# Designing a minibinder for a putative phage metallopeptidase

The target is a putative phage metallopeptidase domain-containing protein from a Candidatus Woesearchaeota archaeon.

Target sequence: MVEYTEAPELKERAIKIAGKLNLAHIDFDRVHFYRYTCDTRTCAKITGFFKTLQLAYPHINPFYVITFNDKNFSRVSEQEQNQTILHELLHIPKTFSGEFSKIAHSKIYKKSREFI

Starting binder: GKIKVELDGKKIDVKDYLKKNLKSLSNEEEKEKVASVMVQVIRQQGNTELTFGLAMAFAQLVNLVFYNDDDDVDEDEKDLIIKEILSYVDILEQ

Backbone model:
Amino acid sequence: MVEYTEAPELKERAIKIAGKLNLAHIDFDRVHFYRYTCDTRTCAKITGFFKTLQLAYPHINPFYVITFNDKNFSRVSEQEQNQTILHELLHIPKTFSGEFSKIAHSKIYKKSREFI
Amino acid sequence: GKIKVELDGKKIDVKDYLKKNLKSLSNEEEKEKVASVMVQVIRQQGNTELTFGLAMAFAQLVNLVFYNDDDDVDEDEKDLIIKEILSYVDILEQ
């Protein structure tokens, strides 16, 4: 199994980015940040604990986990790293439901790539 | 022992079902069917670190497949996650 380690420094970067873009709906106490290393092309991914799975865990509030593949994430520029972080944050809907935002993926991608 | 749950009125072998259906997962109907299987497994096997790990691994797969930029799904990452899901089921069957 892949081993994950907490990434508080990435959480701090994400908070700063969210502040710059007024992503006020993101409750960073319920967004968890991890690093892993794997020989794949994935740079980062976000996981939401979506509504159907919540049926098994009615005592857990919705949350998100963002994981970063150091094989790829650590080797891109700081600008690209920030764009990647923003891309994942933009998947979080204002309802904070554990689902992904219904905004089209192409619009999320375009907005993240515009961040400098 | 083998883990079985009910799907569409029929008792199914969870490991066999997942082997057949995780790789090809591509639409909301399939996501909801697999999710219902996962919920049944969790309820049957109990709220443990293993069943939570299984649930999180499945959530990772769903998010990779449905929220990646279109035809650019990382198949190696997908295969890794599927292997993790099946590993959790193997441990639960022990």

All structures and outcomes here come from computation, not from experiment.

## I42F

How does I42F affect the bound state? It is predicted to be destabilised, so the starting design stays.

The binder's Ile42 rests against target Ala56 and Tyr57. Phenylalanine keeps both and reaches Leu53, but earlier residues in its helix lose contacts with target Phe50, Thr52 and Ala56. The larger ring may unseat that helix.

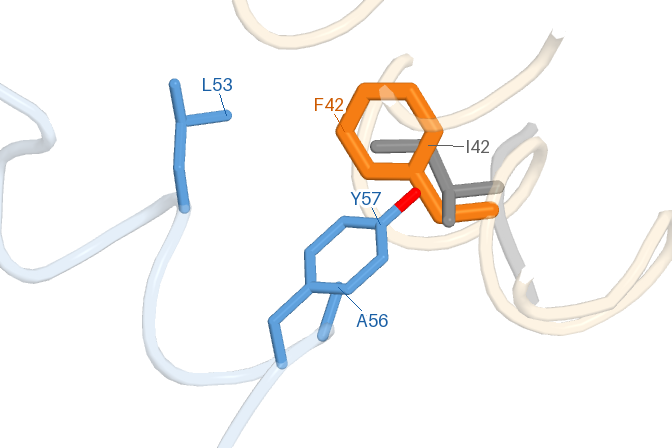
I42F beside target Leu53, Ala56 and Tyr57, with the old side chain gray, the new one orange and target residues blue. Throughout, dashed lines are the polar contacts of just the one model drawn; the text goes by what most predictions agree on, which may be fewer bonds.

## V39G and F58Y

What happens to binding with V39G and F58Y? Predicted binding gets much weaker, and the pair is dropped.

Glycine gives up Val39's contacts with target Thr52 and Ala56, while tyrosine keeps Phe58's contact with target Phe50 but loses Leu53. Glycine's poor fit in helices and a hydroxyl beside a nonpolar patch could each contribute.

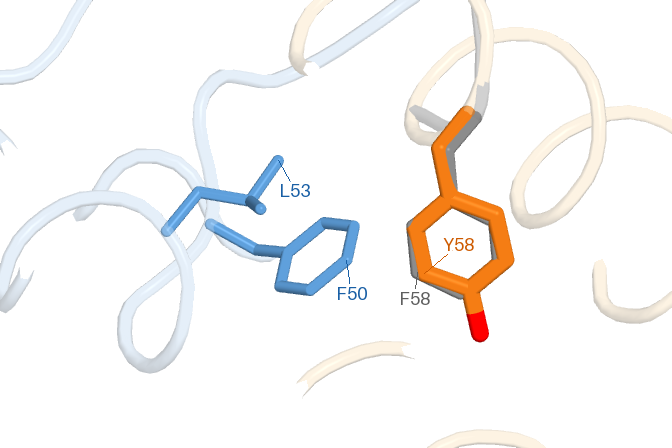
F58Y with target Phe50 and Leu53.

## A59I and N63R

Do A59I and N63R make a better binder? No, the prediction is far worse, and neither is kept.

Ala59 touches only target Phe50, whereas isoleucine touches five residues there. Arginine at binder position 63 trades target Thr47 for Ile46 and a salt bridge to Glu88. However, backbone hydrogen bonds to target Tyr57 and Arg41 disappear elsewhere, suggesting that the added bulk disturbs the wider fit.

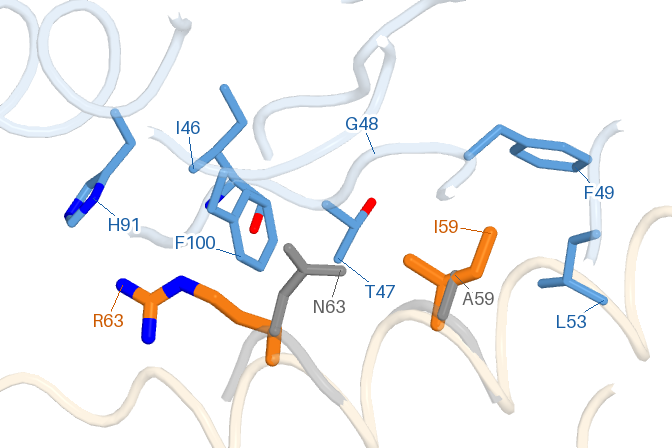
A59I and N63R among target residues including Ile46, Thr47, Phe49 and Phe100.

## T51W and D72N

What do T51W and D72N do to the bound state? The modelled complex is less stable, so the starting design stands.

Thr51's backbone hydrogen-bonds to target Tyr57, which tryptophan merely grazes. Asparagine preserves Asp72's backbone bond to target Arg41 but, being neutral, loses the salt bridge. This mutant cannot separate the two effects.

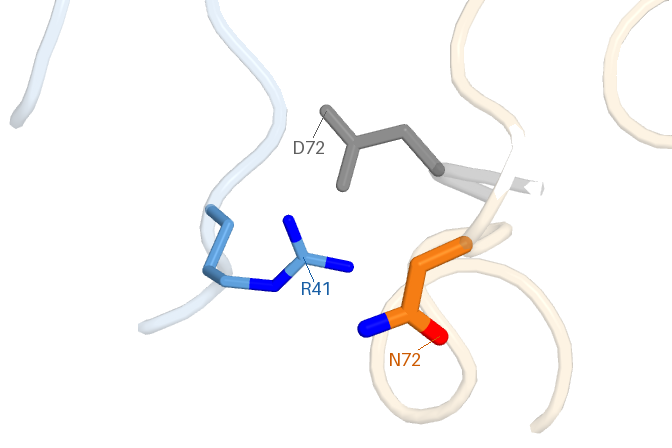
D72N beside target Arg41.

## E32R and F52L

How does binding respond to E32R and F52L? It is expected to weaken, and both are discarded.

Arginine loses Glu32's hydrogen bond to target Thr52. At binder position 52, leucine retains target Phe49 and Tyr57 but no longer reaches Phe63. An aromatic ring may fill this cluster better, though either mutation could be responsible.

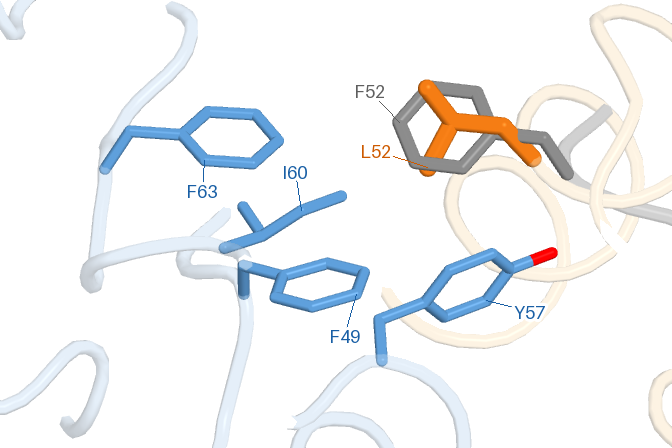
F52L with target Phe49, Tyr57, Ile60 and Phe63.

## A35S and D76Q

Is the binder better with A35S and D76Q? No, it is predicted to be about the same, so neither is adopted.

Serine keeps Ala35's contact with target Thr52 but loses Phe50, and binder Glu32 loses its hydrogen bond to Thr52. Binder position 76 only skims the target with either residue. These small losses seem tolerable.

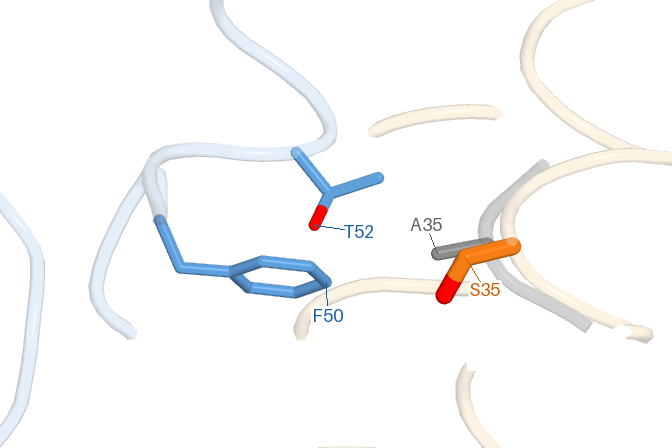
A35S beside target Phe50 and Thr52.

## L64F

What is the impact of L64F on the bound state? It is predicted to be stabilised, and this mutant becomes the best design so far.

Leu64 only brushes target Thr42, whereas phenylalanine lies against Lys45, whose long hydrocarbon stem can suit an aromatic ring. Binder Asn63 also gains a hydrogen bond to the backbone of target Gly48. Both plausibly help, although binder Val39 loses touch with target Thr52.

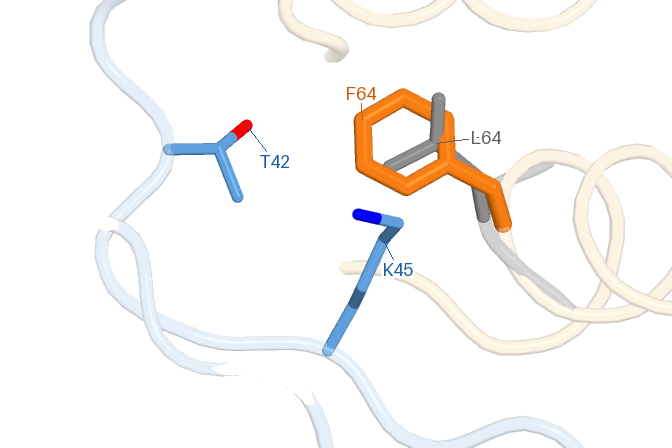
L64F with target Thr42 and Lys45.

## E77Y

What happens to binding if we go with E77Y? It becomes much weaker in the prediction, so the L64F design stays.

The binder's Glu77 hydrogen-bonds to target Tyr36 and Thr40 and forms a salt bridge with Lys45. Tyrosine still touches Tyr36, Thr40 and Thr42 but makes none of those polar links. A bulky ring probably cannot offer hydrogen bonds in the geometry this site needs.

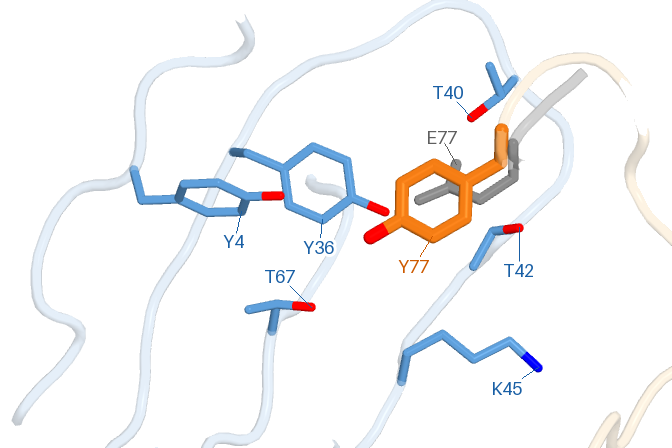
E77Y among target residues including Tyr36, Thr40, Thr42 and Lys45.

## I42V

Does I42V improve the binder? No real difference is predicted, and Ile42 stays.

Valine is one carbon shorter but still meets target Ala56 and Tyr57. Together with I42F, this suggests that a modest branched side chain suffices here.

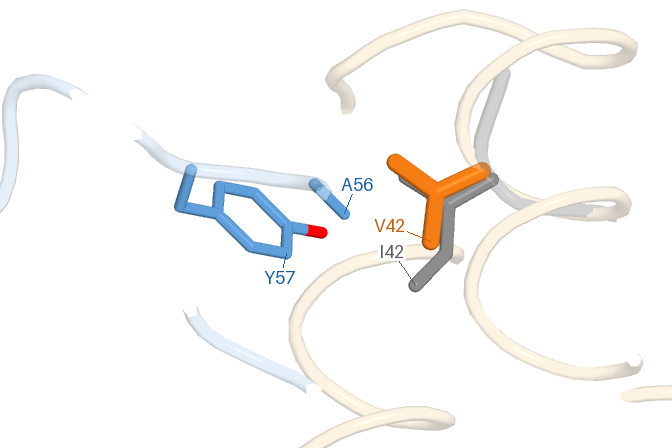
I42V beside target Ala56 and Tyr57.

## N63S and F66K

How do N63S and F66K affect the bound state? They are predicted to stabilise it, and both join L64F in the best design so far.

Serine retains Asn63's contacts with target Thr47 and Phe100 and its hydrogen bond to the Gly48 backbone. Phe66 had no lasting target contact, and lysine just reaches target Glu99. A snugger fit for serine or a favorable charge from lysine might help, but the contacts do not settle it.

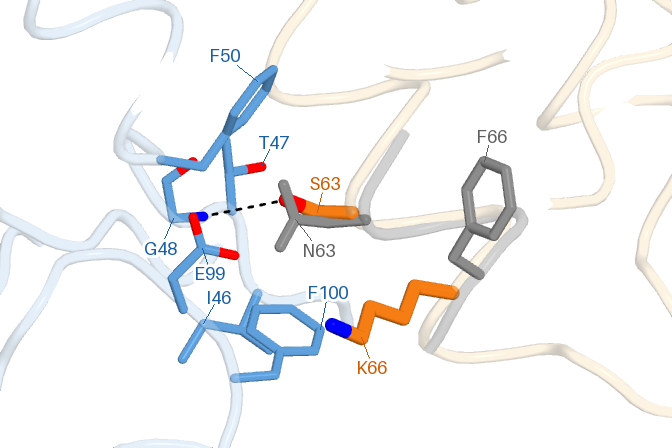
N63S and F66K with target residues including Thr47, Gly48, Glu99 and Phe100.

## Q60E

What does Q60E do to binding? Predicted binding is roughly unchanged, so Gln60 remains.

The binder's Gln60 now hydrogen-bonds to target Lys45. Glutamate makes a salt bridge there instead and hydrogen-bonds to target Tyr4. The cost of pulling a charge out of water may offset the new pairing.

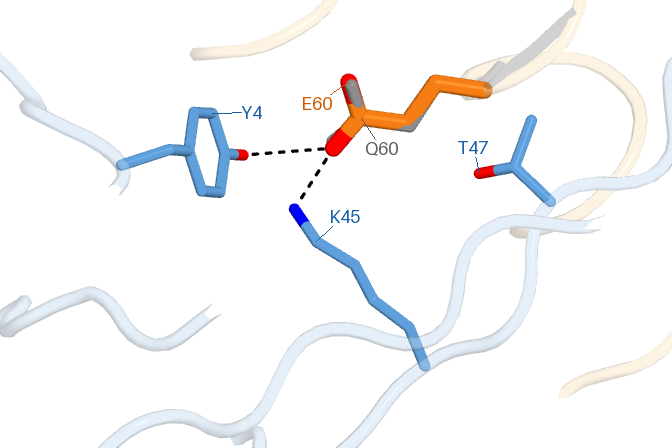
Q60E with target Tyr4, Lys45 and Thr47.

## D72Q

Does D72Q make a better binder? No, it is computed to be about equal and is not kept.

Glutamine loses both Asp72's salt bridge and its backbone hydrogen bond to target Arg41. These loop contacts appear dispensable, which makes T51W the likelier cause of the earlier decline with T51W and D72N.

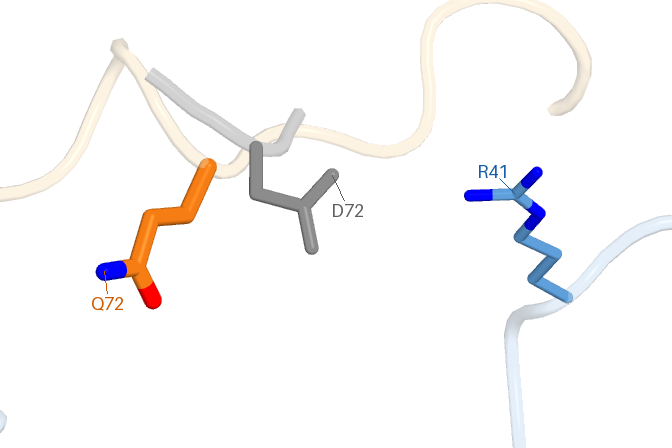
D72Q beside target Arg41.

## A55S

How does the bound state fare with A55S? It is essentially unaltered in the model, and Ala55 stays.

The binder's alanine touches target Tyr57, while serine touches Phe49 and Leu53 instead. One small side chain seems to serve about as well as the other.

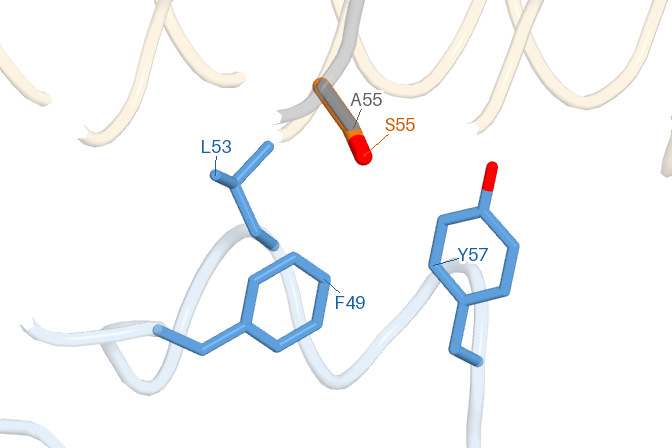
A55S with target Phe49, Leu53 and Tyr57.

## K31V

What happens to binding with K31V? Little change is expected, and the mutation is set aside.

The binder's Lys31 lies against target Phe50 and forms a salt bridge with Glu99. Valine does neither, and several other contacts rearrange. The bridge may be worth little because water competes for both charges.

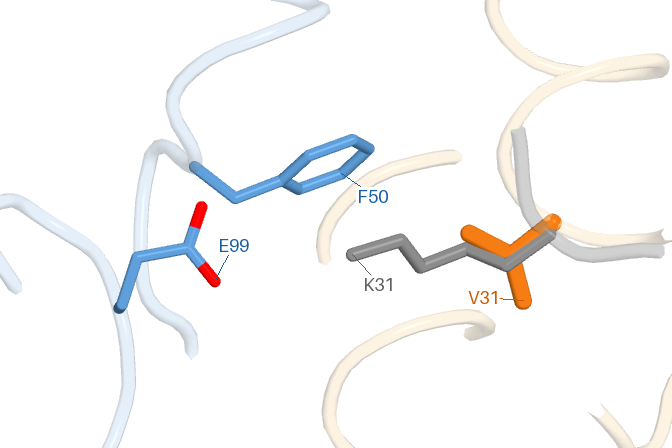
K31V with target Phe50 and Glu99.

## E77P and I81L

Do E77P and I81L improve the binder? No, it is predicted to be far worse, and both are rejected.

Proline loses all of Glu77's target contacts, and leucine loses Ile81's faint contact with target Lys45. The binder settles differently, with its Ala59 leaving target Phe50 and its Gln60 leaving Lys45. Proline is the likelier cause, since it lacks a polar side chain and can distort a helix, but it is not tested alone.

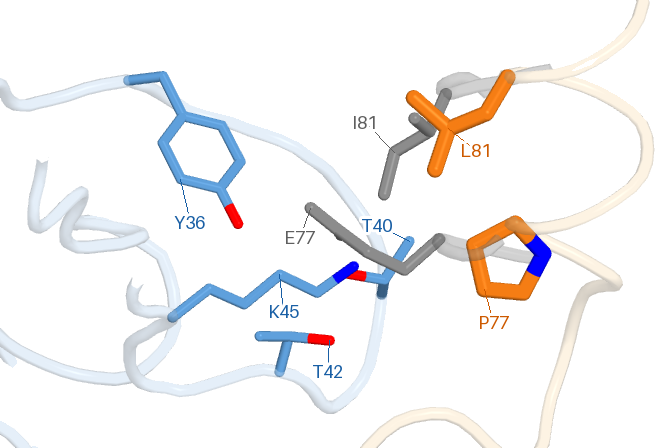
E77P and I81L with target Tyr36, Thr40, Thr42 and Lys45.

## E77Q

What is the effect of E77Q on the bound state? Its predicted stability hardly moves, so Glu77 is retained.

Glutamine gives up the salt bridge with target Lys45 but preserves the hydrogen bonds to Tyr36 and Thr40. Tyrosine and proline lost those bonds, so shape and hydrogen bonding appear to matter more here than charge.

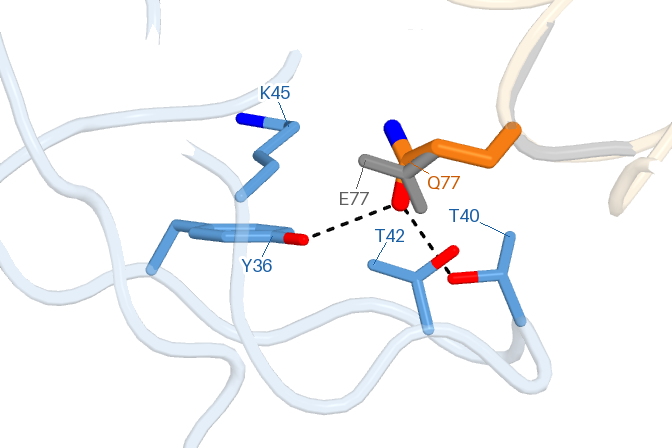
E77Q with target Tyr36, Thr40, Thr42 and Lys45.

## D72E

How does binding change with D72E? It stays about level in the prediction, and Asp72 remains.

Glutamate keeps the negative charge yet loses both links to target Arg41. As with D72Q, the interface seems to manage without them.

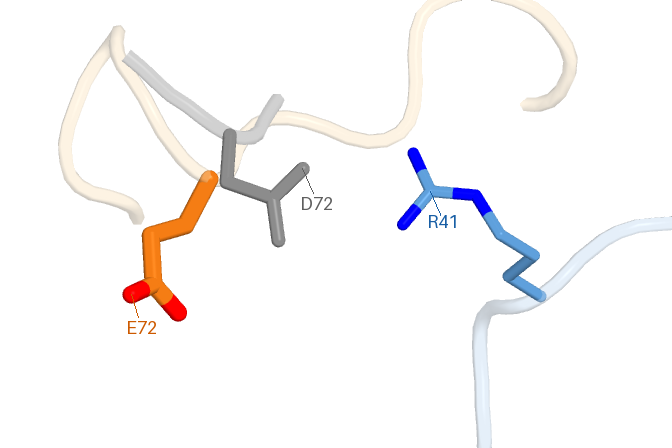
D72E beside target Arg41.

## R43K and Q60E

Is the binder better with R43K and Q60E? No, it is predicted to be much the same, and neither is carried forward.

Lysine loses Arg43's hydrogen bond to the backbone of target Leu55, keeping only a glancing contact. Glu60 again pairs with target Lys45 and Tyr4. Since Q60E alone changed little, the arginine's bond is probably minor.

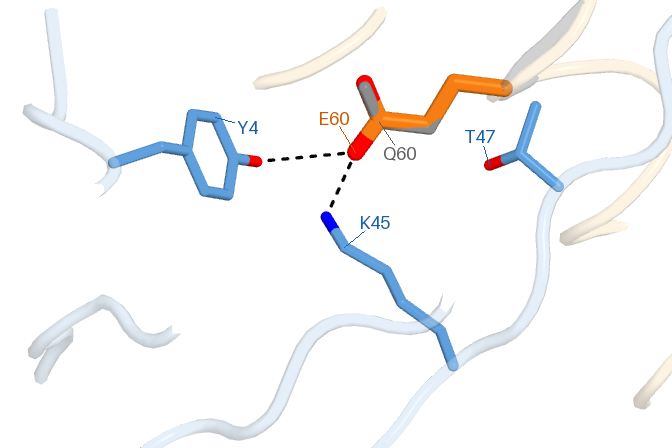
Q60E, from the mutant with R43K, beside target Tyr4, Lys45 and Thr47.

## N47Q and Q60E

What do N47Q and Q60E do to the bound state? The computed stability is about the same, so the pair is not adopted.

Glutamine keeps Asn47's contact with target Tyr57 and adds a hydrogen bond to the Ala56 backbone, while binder Ala55 loses Tyr57. Glu60 repeats its links to target Lys45 and Tyr4. Extra polar contacts again bring no clear gain.

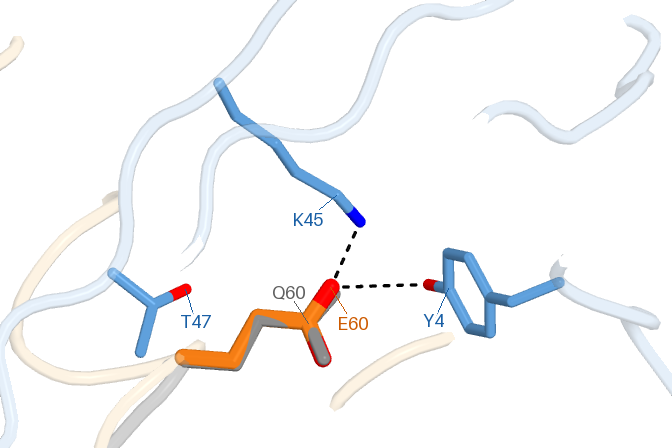
Q60E, from the mutant with N47Q, beside target Tyr4, Lys45 and Thr47.

## What this target wants from a binder

The best design overall carries N63S, L64F and F66K. It is predicted to bind far better than the starting design, with a confidently modelled interface.

Final binder: GKIKVELDGKKIDVKDYLKKNLKSLSNEEEKEKVASVMVQVIRQQGNTELTFGLAMAFAQLVSFVKYNDDDDVDEDEKDLIIKEILSYVDILEQ

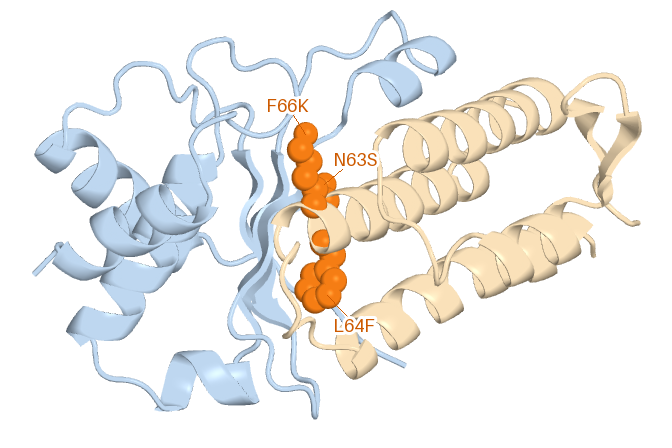
The final complex, with the target pale blue, the binder pale orange and side chains that differ from the start as orange spheres.

The predictions favor nonpolar cover for target Phe49, Phe50, Leu53, Ala56, Tyr57 and Phe63. The binder supplies it through Val39, isoleucine or valine at 42, Phe52, Met56, Phe58, Val62 and small residues at 35, 55 and 59.

They also favor an aromatic ring at binder position 64 against target Lys45, and serine at 63 together with lysine at 66. Nearby, binder Tyr67 hydrogen-bonds to target His87 and Glu88, though no mutant tests its importance. Binder position 77 appears to need glutamate or glutamine to hydrogen-bond with target Tyr36 and Thr40. Salt bridges from binder positions 31, 60, 72 and 77 each seem optional.

The predictions argue against large rings at binder positions 42 and 77. Less certainly, because these mutations came in pairs, they disfavor glycine at 39 or proline at 77, added bulk at 51, 59 and 63, and replacing Phe52 or Phe58. Overall, they favor side chains that preserve the surrounding fit over those that simply touch more of the target.